# Shaping a nanobody against a bacterial DUF2283 protein

The target is a bacterial DUF2283 domain-containing protein: MKITYFQDTDTLYLEFNNNPIVETQEINENTLVDLDKNGNICAITLEQARSLTDLNAFSLETIVAPQLASSL

The starting binder is a 126-residue nanobody: EVQLVESGGGVVQPGGSLRLSCAASGFTFSDSEMYWYRQAAGIERELIASINSNGYKHYVKSVKGRFTISRDNSENTMYLQMNSLRAEDTGLYYCAKNRDTDSDIIFVGRNSPDYWGQGTLVTVSS

Predicted starting complex, target first:
């Protein structure tokens, strides 16, 4: 997952995967969702991002399932 | 060795059009986010437009509706079509890209990219 913030327009772009985008849906005036051919979310575009979250305090935490996880 | 080479700049009258090109080499172009920046005299570089590997396009407000960013992955080339040019569009136009990274967070602001071309000059004057 990649998160890009464009300071000039206060736009937050969340990219979940690189699948080809076949459809874009407008959830509201500030939110677009990009979908692949299977209906999975590829990306989300959030306008006016500072009204939704504090970008100065952003953090990402990955929590691995106990003992049975083999991710590394 | 990342190489970015801009071309297509020139002198044009207000209301005119130019098409800039950025020839890229030294990396997998189709996987990369690419940027156009400009620098007017006495001012820091500013973002104009970006295009990512999925085709998502971002424009600053001052050019939205007048400029169109595009890419041709078969030619490893990015373009900027500039229409309805104004005197304030005069400047040195740069193609740019970030270094390859697994970073989860990218901030796009002034001078944020890691690699820059030499620039191509666009002059809009009557």
């Amino acid at each position: 997952m990649k998160i890009t913030y464009f300071q000039d327009t206060d736009t937050l772009y969340l990219e979940f995967n690189n699948n080809p985008i076949v459809e874009t849906q407008e959830i509201n005036e500030n939110t677009l969702v990009d979908l692949d051919k299977n209906g999975n979310i590829c990306a989300i575009t959030l306008e006016q991002a500072r009204s939704l979250t504090d970008l100065n305090a952003f953090s990402l935490e990955t929590i691995v399932a106990p003992q049975l996880a083999s991710s590394l | 060795e990342v190489q970015l080479v801009e071309s297509g700049g020139g002198v044009v009258q207000p209301g005119g059009s130019l098409r800039l090109s950025c020839a890229a080499s030294g990396f997998t172009f189709s996987d990369s986010e690419m940027y156009w920046y400009r620098q007017a005299a006495g001012i820091e570089r500013e973002l104009i437009a970006s295009i990512n590997s999925n085709g998502y396009k971002h424009y600053v407000k001052s050019v939205k509706g007048r400029f169109t960013i595009s890419r041709d992955n078969s030619e490893n080339t990015m373009y900027l079509q500039m229409n309805s040019l104004r005197a304030e569009d005069t400047g040195l136009y740069y193609c740019a890209k970030n270094r390859d990274t697994d970073s989860d967070i990218i901030f796009v602001g002034r001078n944020s990219p890691d690699y820059w071309g030499q620039g191509t000059l666009v002059t809009v004057s009557s």

The site spans the target's first strand (K2 to F6), the following loop, strand residues T11, Y13 and E15, and neighbors including I21 and F58. Numbering runs sequentially along each chain, and residues are the binder's unless assigned to the target. All structures and outcomes here come from computation, not measurement.

## CDR2 and CDR3

Round 1. The starting design, our first baseline, has no reliable pose from which to read contacts. Would N52W/H58W, both in CDR2, make the binder better?

Result: Probably not; it looks worse. The variant also lacks a reliable pose, so contacts cannot explain the decline.

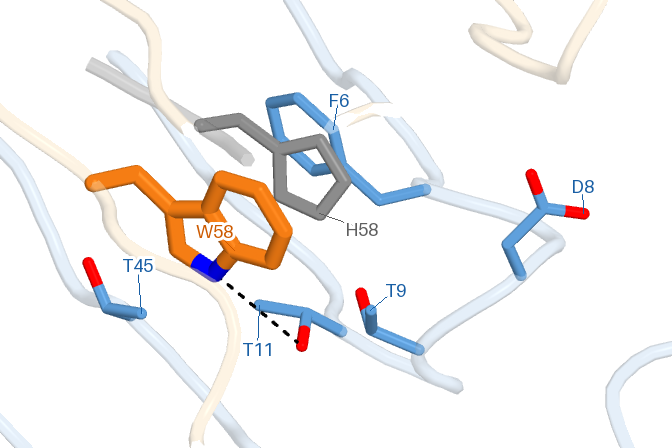
H58W is shown with the old side chain gray, the new one orange, and target residues including F6, T9 and T11 blue. In every panel, a dashed line is a polar contact in that particular model; some don't hold up in repeat predictions, and the text doesn't count them.

Round 2. Would swapping the baseline for N52F/F107I, which alters CDR2 and CDR3, improve our hit?

Result: Yes, a large predicted improvement, and both substitutions carry forward. A pose emerges with F52 against target T4, F6 and Y13, and I107 against target Q7. Phenylalanine plausibly suits that aromatic patch better than small, polar asparagine, though this round cannot divide the credit.

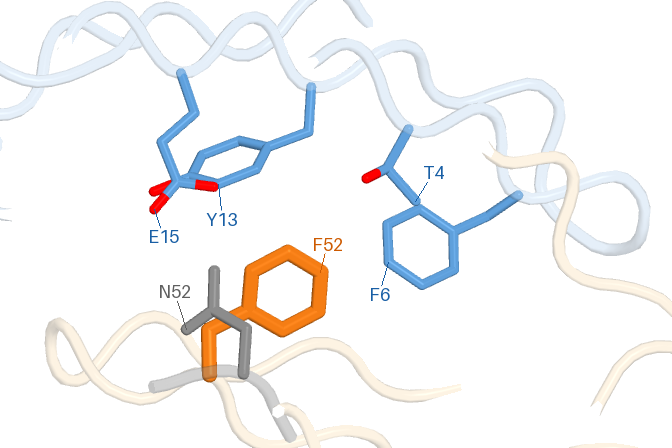
N52F beside target T4, F6, Y13 and E15.

Round 3. G55 in CDR2 grazes target I21, while I107 rests on target Q7. Does G55H/I107L damage binding?

Result: It does; predicted binding suffers. H55 finds no lasting partner, L107 shifts to target Y5, and N54 loses its backbone hydrogen bond with target I21. Replacing flexible glycine may distort CDR2.

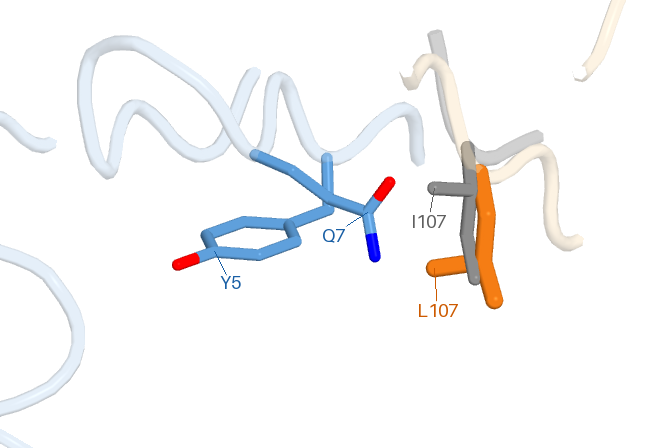
I107L with target Y5 and Q7.

Round 4. Y56 in CDR2 lies against target F6 and Y13. V108 in CDR3 touches target F6 and forms backbone hydrogen bonds with target Y5 and Q7. Does Y56F/V108L retain less affinity than the baseline?

Result: Yes, it is predicted to retain less. Both positions keep their partners, and L108 reaches target T4 as I106 leaves it. These small changes do not clearly explain the loss.

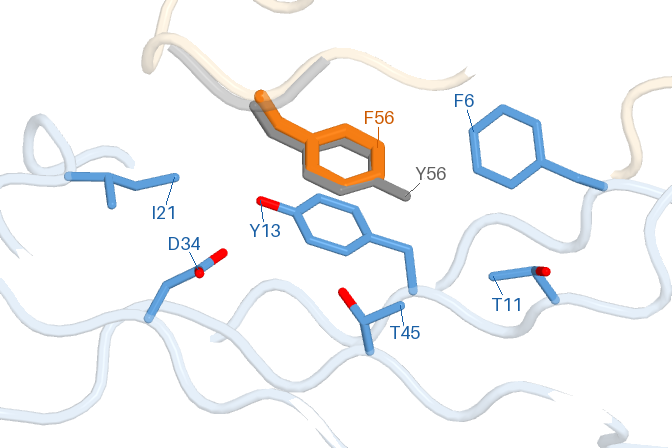
Y56F near target F6, Y13 and D34.

## Around target K2, F6 and Y13

Round 5. F52 covers target T4, F6 and Y13, and S53 hydrogen-bonds to target N18. What happens to binding with F52E/S53K?

Result: Modelled binding gets weaker. E52 keeps target Y13 and forms a salt bridge with target K2, but sits near the like charge of target E15. K53 only brushes target N18. Lost packing and repulsion may outweigh the new attraction.

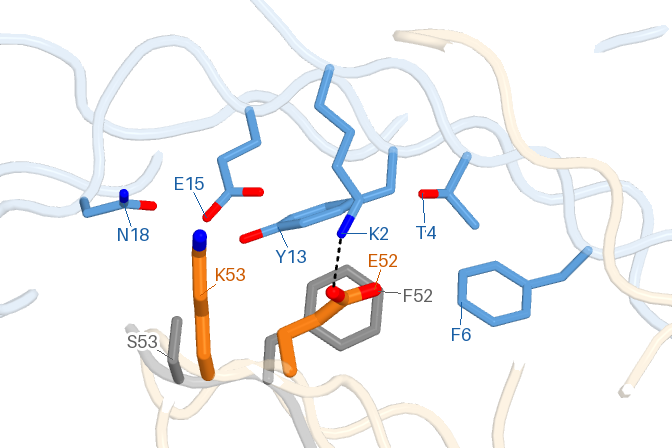
F52E/S53K among target K2, Y13, E15 and N18.

Round 6. E33 in CDR1 forms a salt bridge with target K2, close to target E15, while F52 covers the aromatic patch. Would E33Q/F52N make the binder better?

Result: Probably not; it looks far worse. No dependable pose remains, perhaps because the charge pair and ring packing disappear together.

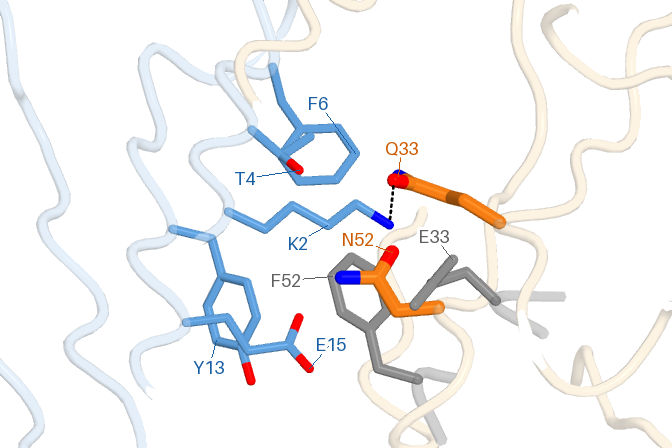
E33Q/F52N with target K2, F6, Y13 and E15.

Round 7. Y56 and V108 both lean on target F6. Would trading the baseline for Y56R/V108T improve our hit?

Result: No, a large predicted setback. The binder cannot be placed with confidence. Two more polar side chains may make a poor surrounding for the target's phenyl ring.

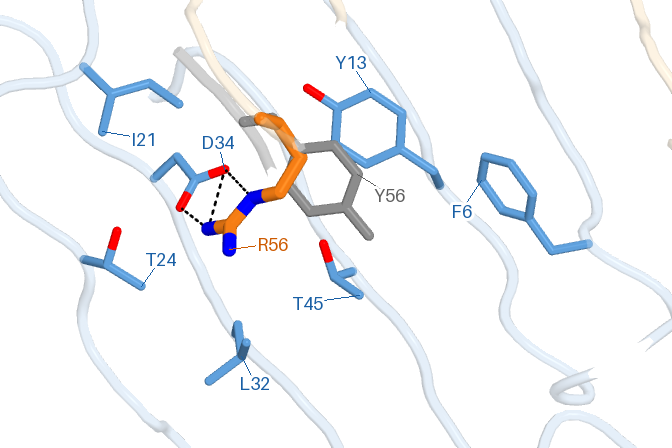
Y56R near target F6, Y13, I21 and D34.

Round 8. E33 pairs with target K2, and Y56 meets target F6 and Y13. Does E33G/Y56G damage binding?

Result: It does; computed binding suffers. G33 makes no stable contact, and G56 only skims target Y13, I21 and D34. A new salt bridge between binder K64 and target E47 apparently cannot make up for the missing side chains.

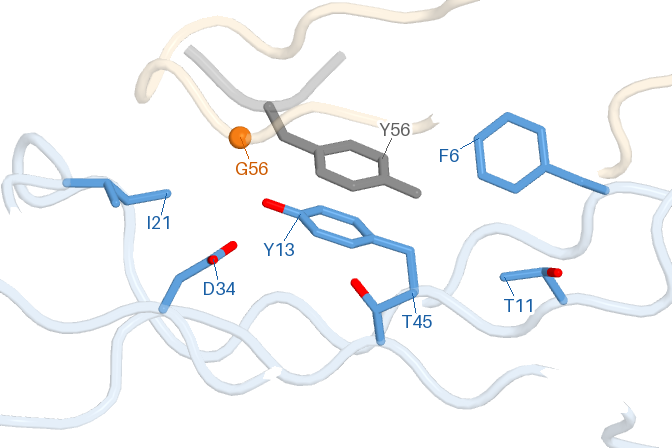
Y56G beside target F6, Y13, I21 and D34.

## The face and edge of the target's sheet

Round 9. H58 touches target F6, T9 and T11, hydrogen-bonding to that T9. I106 in CDR3 rests on target T4 and pairs its backbone with target I3 and Y5. Does H58I/I106L retain less affinity than the baseline?

Result: Yes, far less is expected, and the pose becomes uncertain. Isoleucine cannot supply histidine's hydrogen bond, and leucine favors strands less than isoleucine does. Either could matter.

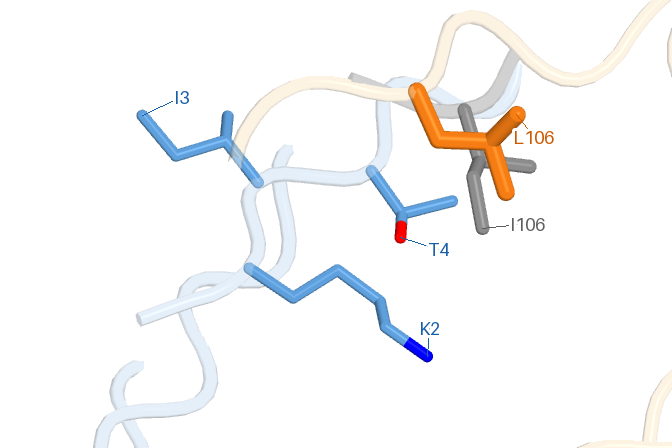
I106L alongside target K2, I3 and T4.

Round 10. S50 in CDR2 shares target F6 with Y56. What happens to binding if we go with S50T/Y56R?

Result: Predicted binding weakens. T50 keeps its contact, but R56 leaves the aromatic patch for target I21 and a salt bridge with target E15. N54 also loses its hydrogen bond to target Y13. New polar contacts again seem a poor trade for ring packing.

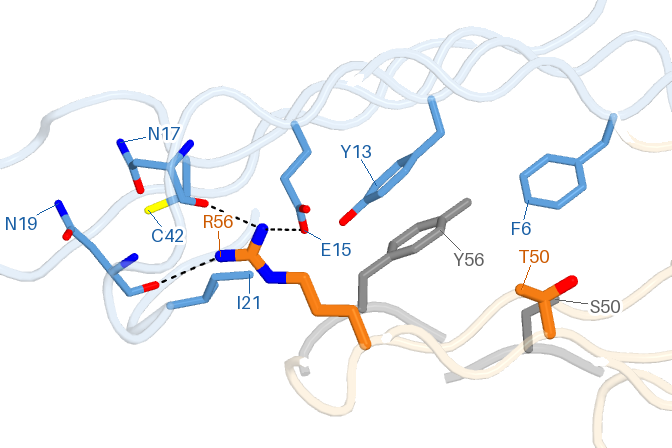
S50T/Y56R with target F6, Y13, E15 and I21.

Round 11. S50 and F52 both contact target F6. Would S50N/F52S make the binder better?

Result: Probably not; it looks much worse, with no trustworthy pose. Serine probably cannot cover the patch as phenylalanine does, although N50 may also interfere.

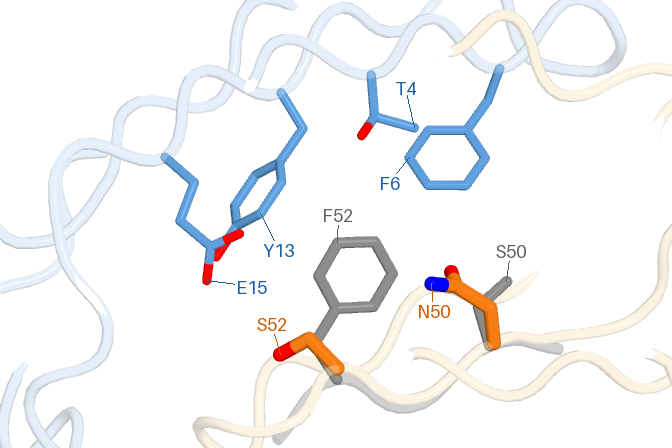
S50N/F52S near target T4, F6, Y13 and E15.

Round 12. V108 sits on target F6 at the strand edge, while P113 in CDR3 has no consistent target contact. Would swapping the baseline for V108L/P113G improve our hit?

Result: Yes, a predicted improvement, and this becomes the baseline. L108 keeps its backbone bonds and packing and adds target T4, although binder L47 leaves target F6. G113 makes no lasting contact. Leucine may fit more snugly, or glycine may relax the loop; round 4 cautions against crediting leucine alone.

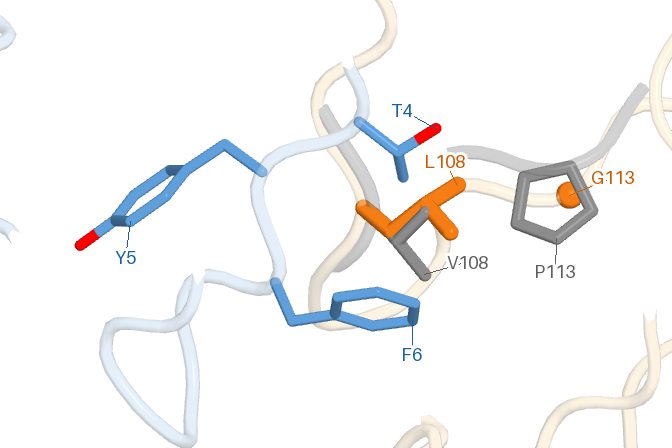
V108L/P113G with target T4, Y5 and F6.

## The two loops and their target neighbors

Round 13. N54 hydrogen-bonds to target Y13 and E15 and holds target I21 through packing and a backbone bond. I105 in CDR3 touches target F58. Does N54F/I105F damage binding?

Result: It does; predicted binding suffers badly. F105 adds target I3 and Y5, but F54 merely rests on target N18. Losing asparagine's hydrogen-bond network is a likely cost.

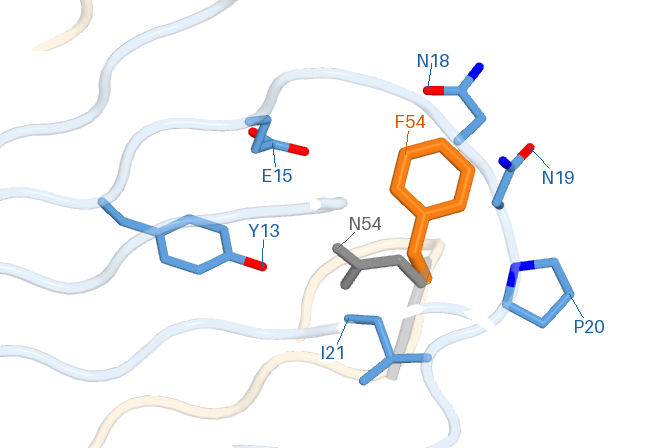
N54F among target Y13, E15, N18 and I21.

Round 14. I107 contacts target Q7, and L108 covers target T4 and F6. Does I107F/L108V, restoring both starting residues, retain less affinity than the baseline?

Result: Yes, it is modelled to retain less. F107 moves to target Y5, while V108 keeps leucine's partners, leaving the cause unclear. The pose survives with F107, suggesting that F52 matters more in establishing it.

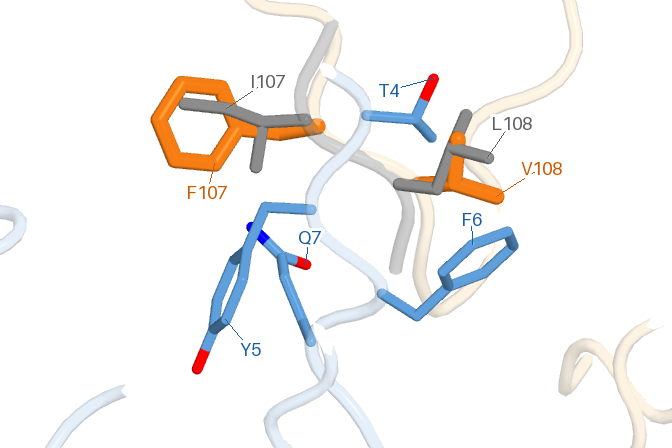
I107F/L108V beside target T4, Y5, F6 and Q7.

Round 15. E33 pairs with target K2, and L108 lies over target T4 and F6. What happens to binding with E33Q/L108V?

Result: Computed binding gets far weaker. Q33 only grazes target K2 and E15, and V108 loses target T4. The missing salt bridge is a plausible contributor, though its removal in round 8 accompanies a smaller decline.

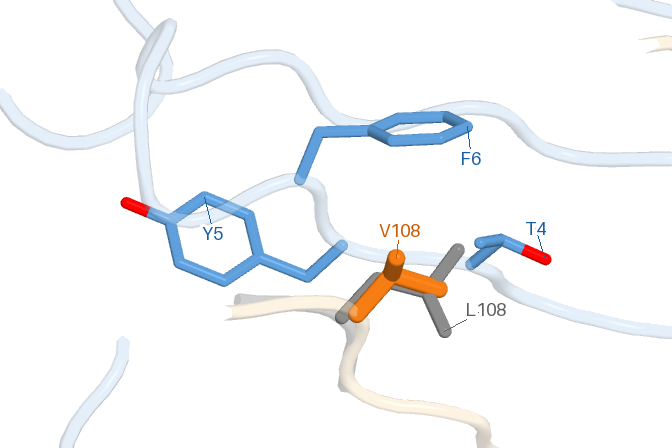
L108V with target T4, Y5 and F6.

Round 16. Y56 meets target F6 and Y13, sharing the former with L108. Would Y56F/L108V make the binder better?

Result: Probably not; it looks worse. Both positions keep their partners, so the contacts offer little explanation. Together with round 4, this hints that tyrosine's hydroxyl is useful.

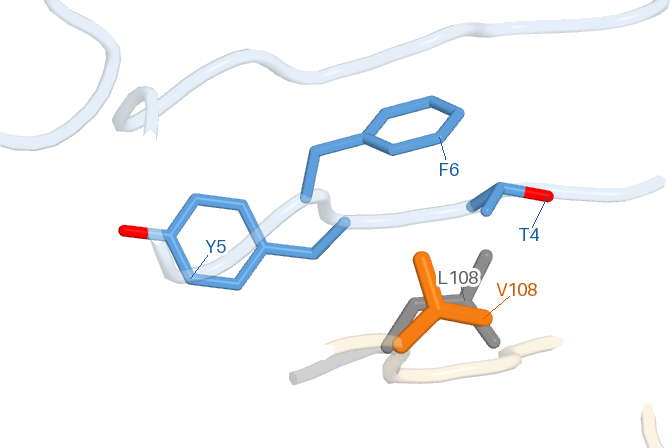
L108V alongside target T4, Y5 and F6.

Round 17. H58 spans target F6, T9 and T11, while I105 touches target F58. Would exchanging the baseline for H58T/I105Y improve our hit?

Result: No, a large predicted setback, leaving no reliable pose. Threonine may be too short to replace histidine, or tyrosine too bulky at 105.

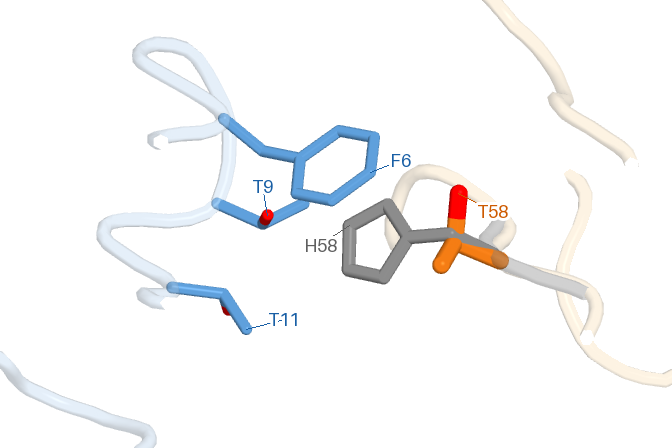
H58T, laid onto the earlier design's pose, near target F6, T9 and T11.

## The whole interface

The best design carries N52F/F107I/V108L/P113G and ranks far above the start, with a moderately confident predicted interface.

Its sequence is: EVQLVESGGGVVQPGGSLRLSCAASGFTFSDSEMYWYRQAAGIERELIASIFSNGYKHYVKSVKGRFTISRDNSENTMYLQMNSLRAEDTGLYYCAKNRDTDSDIIILGRNSGDYWGQGTLVTVSS

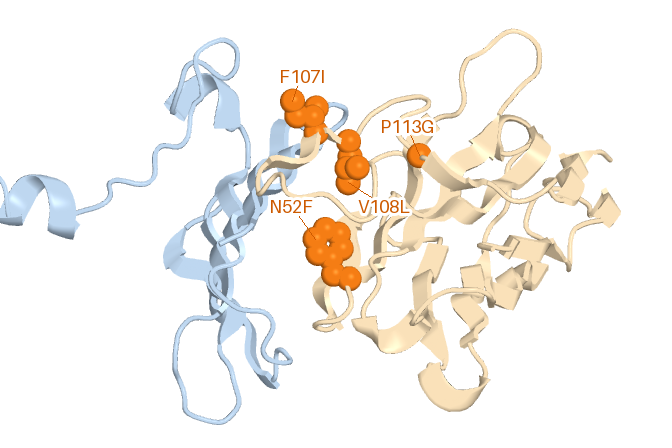
The final complex, with the target pale blue, the binder pale orange and side chains that differ from the start as orange spheres.

The predictions favor a binder that pairs with the target's first strand and covers the adjoining face. In CDR3, D104, I106 and L108 supply backbone hydrogen bonds to target I3, Y5 and Q7, with aliphatic side chains preferred from 105 to 108. Glycine at 113 may help indirectly. In CDR2, the favored rings are F52 and Y56 over target F6 and Y13, with a small S50 nearby. Specific polar partners complete the interface: acidic E33 for target K2, N54 for target Y13, E15 and I21, and H58 for target T9.

Because substitutions come in pairs, these individual preferences remain inferences. The predictions argue against small or charged residues at 52 and 56, removing the hydroxyl of Y56, neutralizing E33, replacing H58, and adding rings at 54, 55, 105 or 107.